The target was the head decoration protein from Desulfovibrio.

Target sequence: MAPLKHYGEDAPRPLSDIVLEELSMGWCREAGMLAPASAPVPMGAVLALNAAGRYVPYMAELTPGTEASEGVEAVAATHADKAVAVLISRDLPASEDEQPCTVIRRGACVAASNLYWSDSVTDDEKTTALGQLAALGIVPKE

Starting minibinder sequence: SREAIAAILATYREMKENPAYQDAHYFYLLYREYPSPEARRLIFELMREMVEELRREGQEVFGSELEADRAWLIARFEAEQ

Predicted structure:
């Protein structure tokens, strides 16, 4: 259950702030599992998948980078750079456990200005992600 | 009052027609707008009905979220009595 402070006032954010149109509830929405998260993931977050098929925030680190050490070359971090969904169930807290969620996967229009992005996602990456979502039938509208 | 009951039911009918309105937001607004015990008890019953409907539609997470919100609002209401 999400804490009240996630909503500011007493009322939770309306789903209609995120989802402008959808063909049908059963077609557009999918149940999924959010991977363990070190920070809260708010409603409207643009999501990608990790190798285990769990949702992570778009551009979440998938594999850590390593500095050169003990005769080993530096290895660059990898990130979840394929946007596939938008979180439409309520804000999920930071947790060491996987958490059930509901996402838009297809057949919907979403309010682009109300999507959530991790602070580290650049404007160019957002543009890329919106195009990826559109190609899947999750059409961002201004 | 009869006016409040009618308004709540009309809002609920609109919510049922549009999947994007089938969430806790509008129940919270109704709860704030119509403070009488009769109106609030109707709101709780409609929330329960929507939880059942969401679950029948395969929306288990949405159903569970709304169920938790209903329990929270009921507890808040009972604390105020």
């Amino acid at each position: 259950m999400a804490p009240l402070k996630h909503y500011g006032e007493d009322a939770p954010r309306p789903l209609s702030d995120i989802v402008l149109e959808e063909l049908s509830m059963g077609w557009c929405r999918e149940a999924g599992m959010l991977a363990p998260a070190s920070a809260p993931v708010p409603m409207g977050a643009v999501l990608a998948l990790n190798a285990a098929g769990r949702y992570v925030p778009y551009m979440a680190e998938l594999t850590p980078g390593t500095e050169a050490s003990e005769g080993v070359e530096a290895v660059a971090a990898t990130h979840a750079d394929k946007a596939v969904a938008v979180l439409i169930s309520r804000d999920l807290p930071a947790s060491e456990d996987e958490q059930p969620c509901t996402v838009i996967r297809r057949g919907a229009c979403v309010a682009a200005s109300n999507l959530y992005w991790s602070d580290s996602v650049t404007d160019d990456e957002k543009t890329t992600a919106l195009g990826q979502l559109a190609a899947l039938g999750i059409v961002p509208k201004e | 009052s009869r006016e409040a009951i009618a308004a709540i039911l009309a809002t609920y009918r609109e919510m049922k027609e549009n999947p994007a309105y089938q969430d806790a937001h509008y129940f919270y607004l109704l709860y704030r707008e119509y403070p009488s015990p009769e109106a609030r008890r109707l709101i709780f019953e409609l929330m329960r009905e929507m939880v059942e409907e969401l679950r029948r539609e395969g929306q288990e997470v949405f159903g569970s979220e709304l169920e938790a919100d209903r329990a929270w609002l009921i507890a808040r209401f009972e604390a105020e009595q």

Every structure and binding outcome described here was predicted by computation, and none was measured.

The first trial made the mutation A24P in the binder's second helix, where Ala24 only grazed the target's Pro12 and Arg90. Computed binding went down sharply, and the variant had no reliable pose. Proline lacks an amide hydrogen and restricts the backbone, so it may have distorted the segment that presented the binder's Asp23, His25 and Tyr26 to the target.

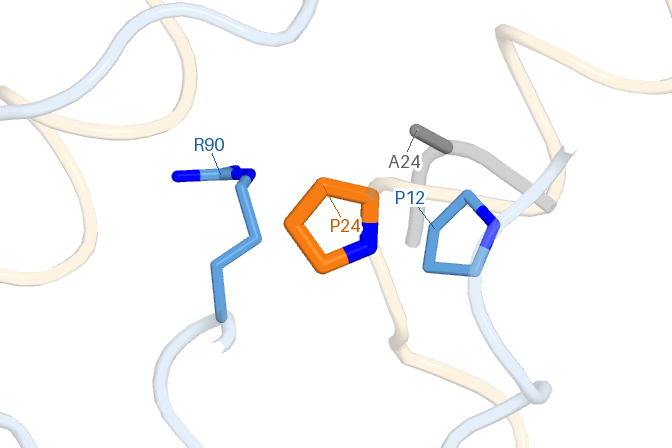
A24P beside target Pro12 and Arg90, with the old side chain in gray, the new one in orange and target residues in blue. Each close-up shows one of several predicted models, with close polar atoms joined by dashes; the text counts only contacts that most of the models share.

L29R, in the same helix, replaced a leucine that made slight contact with the target's Ala11. The modelled interface improved, and this variant became the baseline. Arginine touched Ala11 just as lightly, and a few contacts from the fourth helix disappeared, so the contacts did not explain the gain. A positive charge may have suited the surroundings of the target's Asp10.

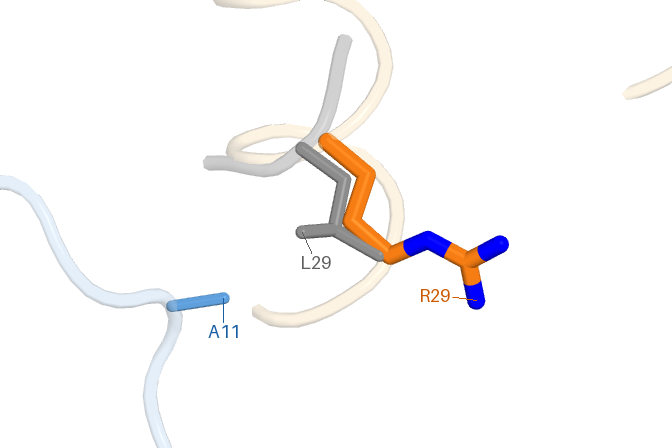
L29R next to target Ala11.

In the fourth helix, D69L changed an aspartate that formed a salt bridge with the target's Arg90. The modelled interface deteriorated severely, leaving no dependable placement of the binder. Leucine resembles aspartate in shape but cannot pair with a guanidinium group, which suggested that the charge mattered.

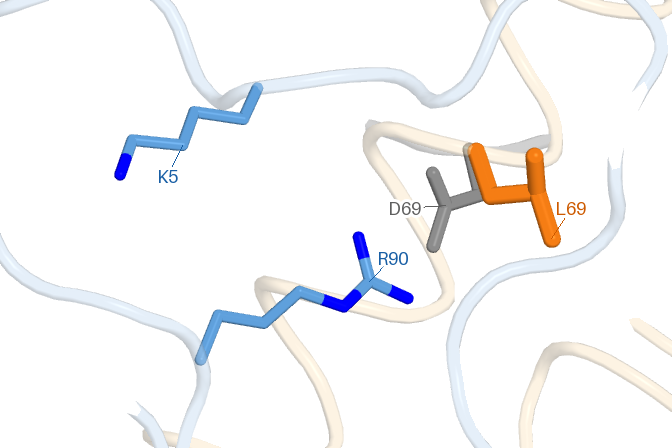
D69L, overlaid on the baseline pose, with target Lys5 and Arg90.

The next trial combined R29K+Q59F. The binder's Arg29 lay lightly against target Ala11, while Gln59, in the loop before the fourth helix, packed against the target's Met25 and Arg29. Computed binding went down a long way. Lys29 kept its faint contact, but Phe59 rested on target Met25 and Gly26 and no longer on the arginine. The binder shifted, separating its Glu57 from target Met25 and its Phe62 from target Leu15. The rigid ring may have fitted poorly, although the lysine could also have contributed.

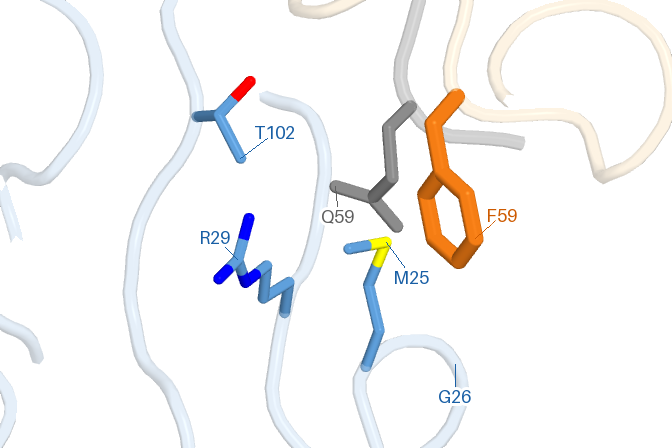
Q59F among target Met25, Gly26, Arg29 and Thr102.

D23N altered the loop before the second helix, where Asp23 packed against the target's Leu15 and hydrogen-bonded to its backbone. A large drop in computed binding followed, and no trustworthy pose emerged. Asparagine is nearly the same size, but its neutral amide accepts hydrogen bonds less strongly, so this site probably depended on the carboxylate.

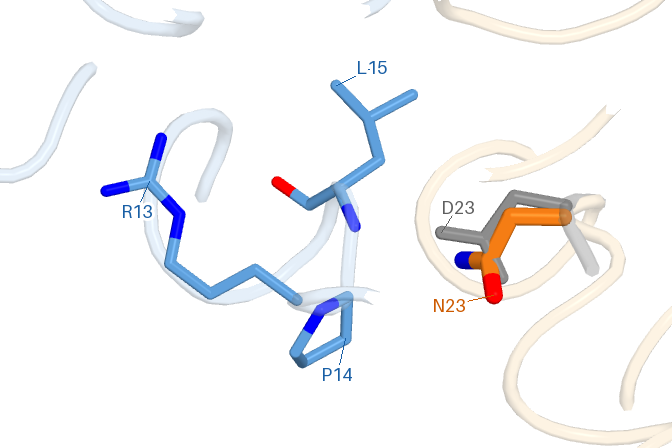
D23N, overlaid on the baseline pose, with target Arg13, Pro14 and Leu15.

W72D exchanged a fourth-helix tryptophan that had no persistent contact with the target in the baseline. The modelled interface deteriorated greatly, and the binder's position became uncertain. No lost contact accounted for this. The large ring may have supported the binder's fold, a role poorly served by a small charged residue that is also unfavorable in helices.

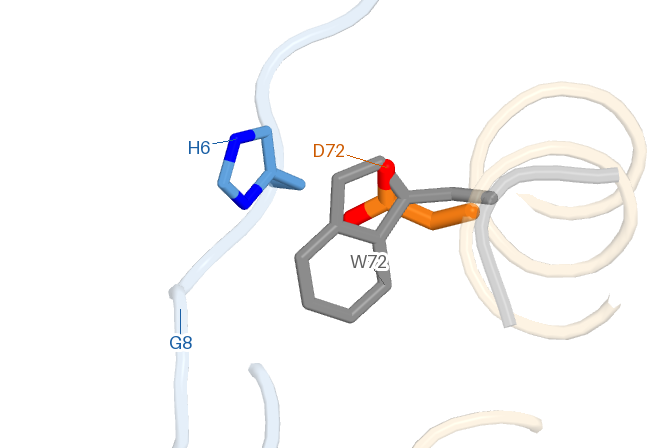
W72D, overlaid on the baseline pose, near target His6 and Gly8.

Both mutations in Q22R+E57D lay near the target's Met25, which the loop residue Gln22 brushed and the third-helix residue Glu57 packed against. Computed binding went down. The new residues kept those contacts, but the binder's Leu54 lost its own packing against the methionine. The shorter aspartate or the longer arginine may have disturbed this cluster, and the trial could not distinguish between them.

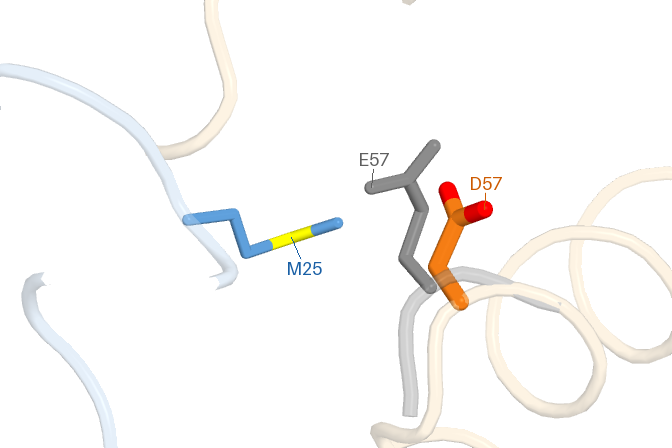
E57D beside target Met25.

R32W+V61A involved two separate patches. Arg32, in the second helix, just reached the target's Asp10, and Val61, in the fourth, packed against its Cys101. The modelled interface improved, making the double mutant the baseline. Trp32 lay against target Gly8, whereas Ala61 retained only a glancing contact with target Thr102. Glycine leaves the backbone exposed to a flat ring, so the tryptophan was a plausible source of the gain, though it was not tested alone.

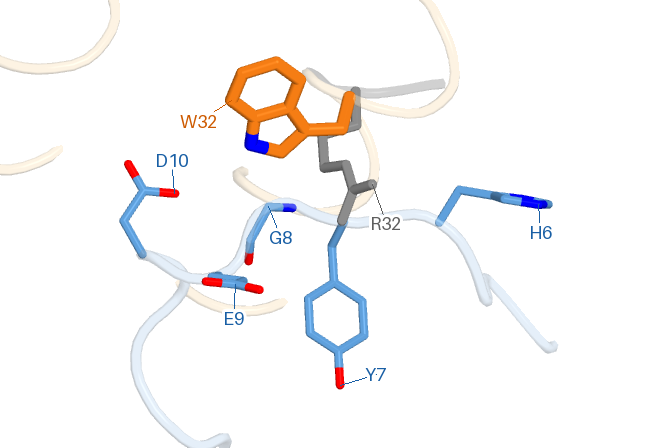
R32W alongside the target segment from His6 to Asp10.

A61V+F62M then restored the valine and changed its neighbor. Ala61 had scarcely met the target's Thr102, and Phe62 had packed against its Ile88 and Thr102. Computed binding went up, and both mutations were carried forward. Val61 packed against target Pro100 and Cys101, while Met62 reached Ile88, Ser89 and Thr102. The binder's Glu57 and Gln59 also regained contacts, although its Glu65 lost a salt bridge to target Arg90. Added bulk at position 61 and flexibility at position 62 may together have fitted these target strands more closely.

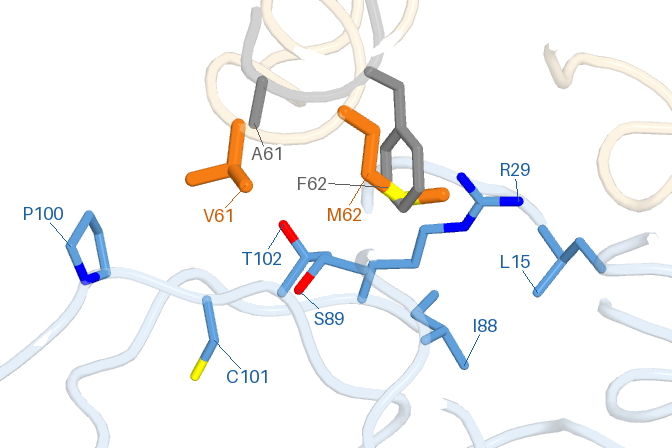
A61V+F62M with target Ile88, Ser89, Pro100, Cys101 and Thr102.

M62V shortened the methionine that spanned the target's Ile88, Ser89 and Thr102. Here the modelled interface deteriorated markedly. Val62 made no lasting contact with the target, and packing was also lost at binder positions 20, 21 and 29. Phenylalanine and methionine had both reached this patch, suggesting that it required length as well as hydrophobicity.

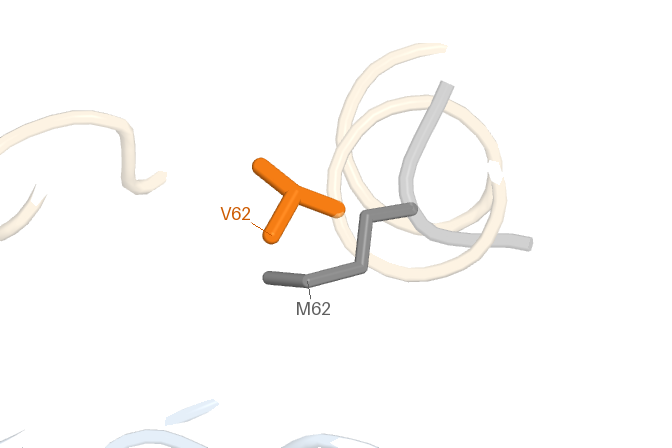
M62V, with the baseline binder overlaid on the variant's pose and no target residue close enough to draw.

D69L was tried again on the current baseline, in which Asp69 still paired with the target's Arg90. Computed binding went down steeply, once more without a credible pose. The same result in two backgrounds strengthened the inference that the charge pair helped to hold the fourth helix in place.

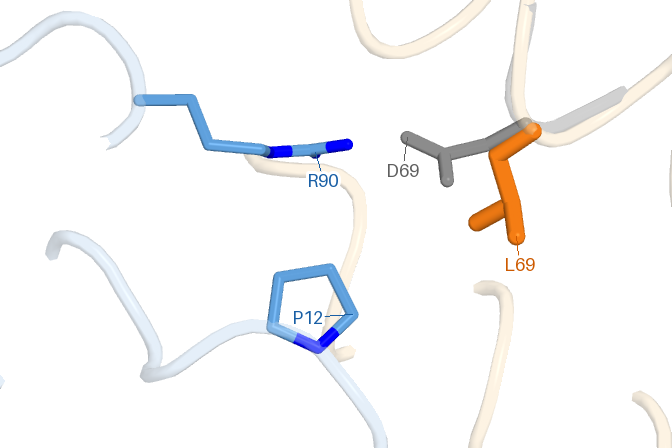
D69L, overlaid on the baseline pose, with target Pro12 and Arg90.

R29E+W32R changed two second-helix residues facing the target's N-terminal loop, where binder Arg29 now packed against Tyr7 and Trp32 against Gly8. The modelled interface deteriorated drastically, and the complex could not be placed with confidence. Earlier baselines had tolerated Arg32, which cast more suspicion on the charge reversal at position 29, near the target's acidic Glu9 and Asp10. Removing the ring may have added to the loss.

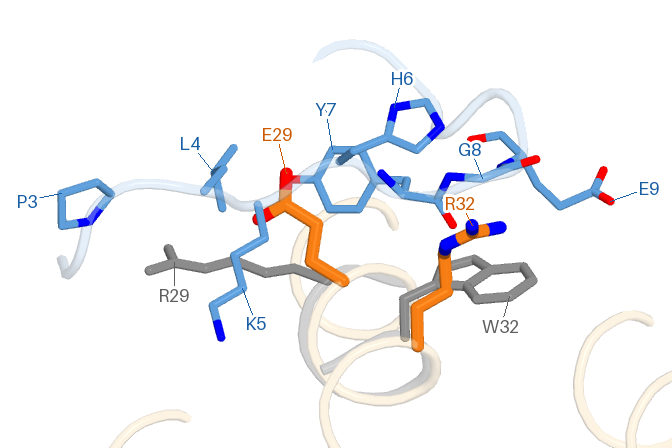
R29E+W32R, overlaid on the baseline pose, along target Pro3 to Glu9.

A20D affected a loop alanine that packed against the target's Ser16 and Val19 and shared a backbone-to-backbone hydrogen bond with Ser16. The result was a major fall in computed binding, with no well-defined pose. Where two backbones approached so closely, there was probably too little room or water for a carboxylate.

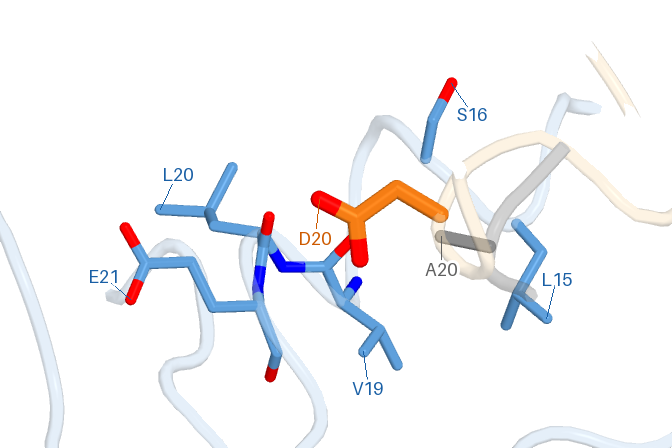
A20D, overlaid on the baseline pose, with target Leu15, Ser16 and Val19.

E45R reversed the charge of a third-helix glutamate that had no regular contact with the target. Computed binding went up, and the arginine joined the baseline. It made no steady contact either, and the only addition was between the binder's Pro19 and the target's Glu22. The effect was presumably indirect, perhaps through overall charge or interactions within the binder.

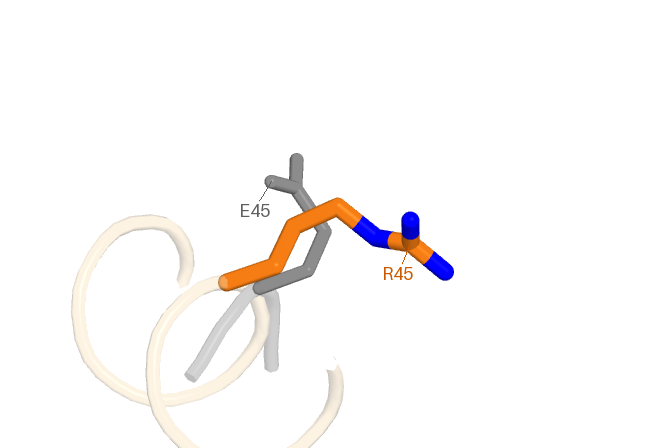
E45R, with no target residue close enough to draw.

L54I substituted an isomer for the third-helix leucine that packed against the target's Met25. Computed binding stayed essentially level, and leucine was retained. Ile54 packed against the same methionine, and the binder's Met62 picked up a contact with target Arg29. This site appeared to accept either shape of aliphatic side chain.

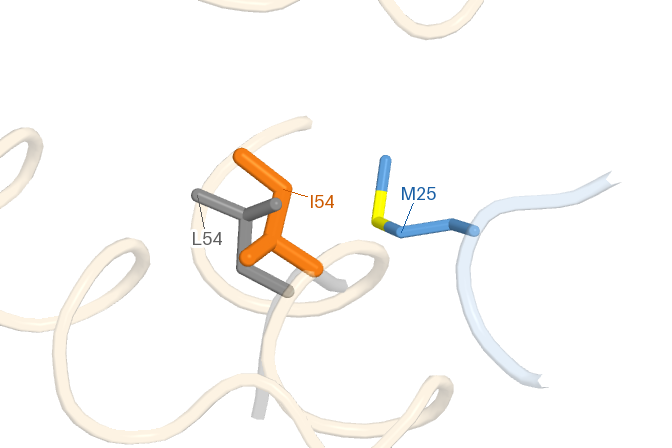
L54I against target Met25.

T11F+Y26Q paired mutations in the first and second helices. Thr11 skimmed the target's Met1, while Tyr26 packed against its Pro14 and hydrogen-bonded to its Ser16. The modelled interface deteriorated substantially. Phe11 found no consistent partner, and Gln26 only grazed Pro14 and Ser16. Aromatic rings pack well against proline, so losing the tyrosine's ring and hydroxyl together was the likelier cause, although an effect of Phe11 could not be excluded.

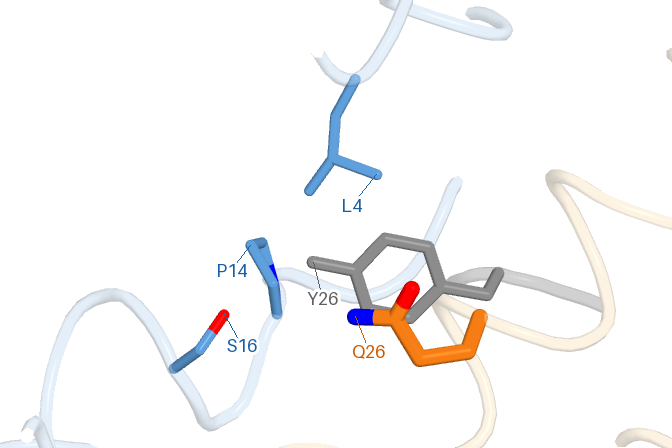
Y26Q with target Leu4, Pro14 and Ser16.

The best design overall was the baseline established by E45R, which carried L29R+R32W+E45R+F62M relative to the start. Its computed binding was far higher than that of the starting design, and its interface was predicted with confidence.

Final sequence: SREAIAAILATYREMKENPAYQDAHYFYRLYWEYPSPEARRLIFRLMREMVEELRREGQEVMGSELEADRAWLIARFEAEQ

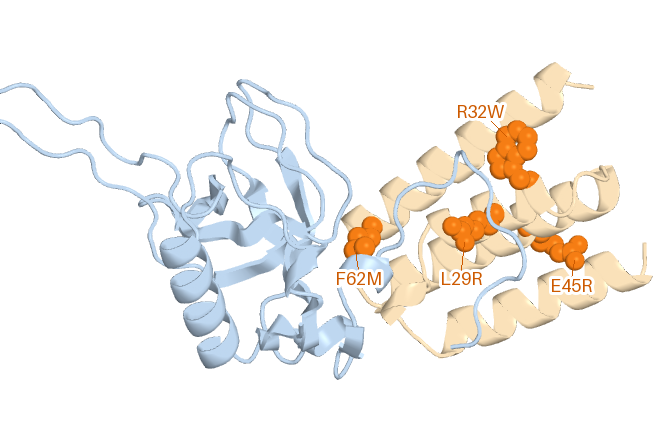
The final complex, with the target in pale blue, the binder in pale orange and the side chains that differ from the start as orange spheres.

The predictions favored a binder that closely followed the target from Pro12 to Ser16. This called for a small alanine at binder position 20, a carboxylate at 23 to bond with the backbone of target Leu15, and tyrosine at 26 to meet Pro14 and Ser16. The binder's His25 and Tyr28 also lined this stretch, but were never varied. Farther along the helix, Arg29 and Trp32 covered the target's Leu4, Tyr7 and Gly8.

Around the target's Met25, the models favored leucine or isoleucine at binder position 54, accompanied by Glu57 and Gln59. The target strands suited valine at 61 and a long hydrophobic residue at 62. Near target Arg90, the preferred designs kept Glu65 and Asp69, although the latter's salt bridge was not among the final model's contacts. Trp72 and Arg45 were favored even without steady contact with the target.

The predictions argued against proline at binder position 24, aspartate at 20 or 72, asparagine at 23, valine at 62 and leucine at 69. Glutamate at 29, glutamine at 26 and phenylalanine at 59 also appeared best avoided, though each was tested only alongside another mutation.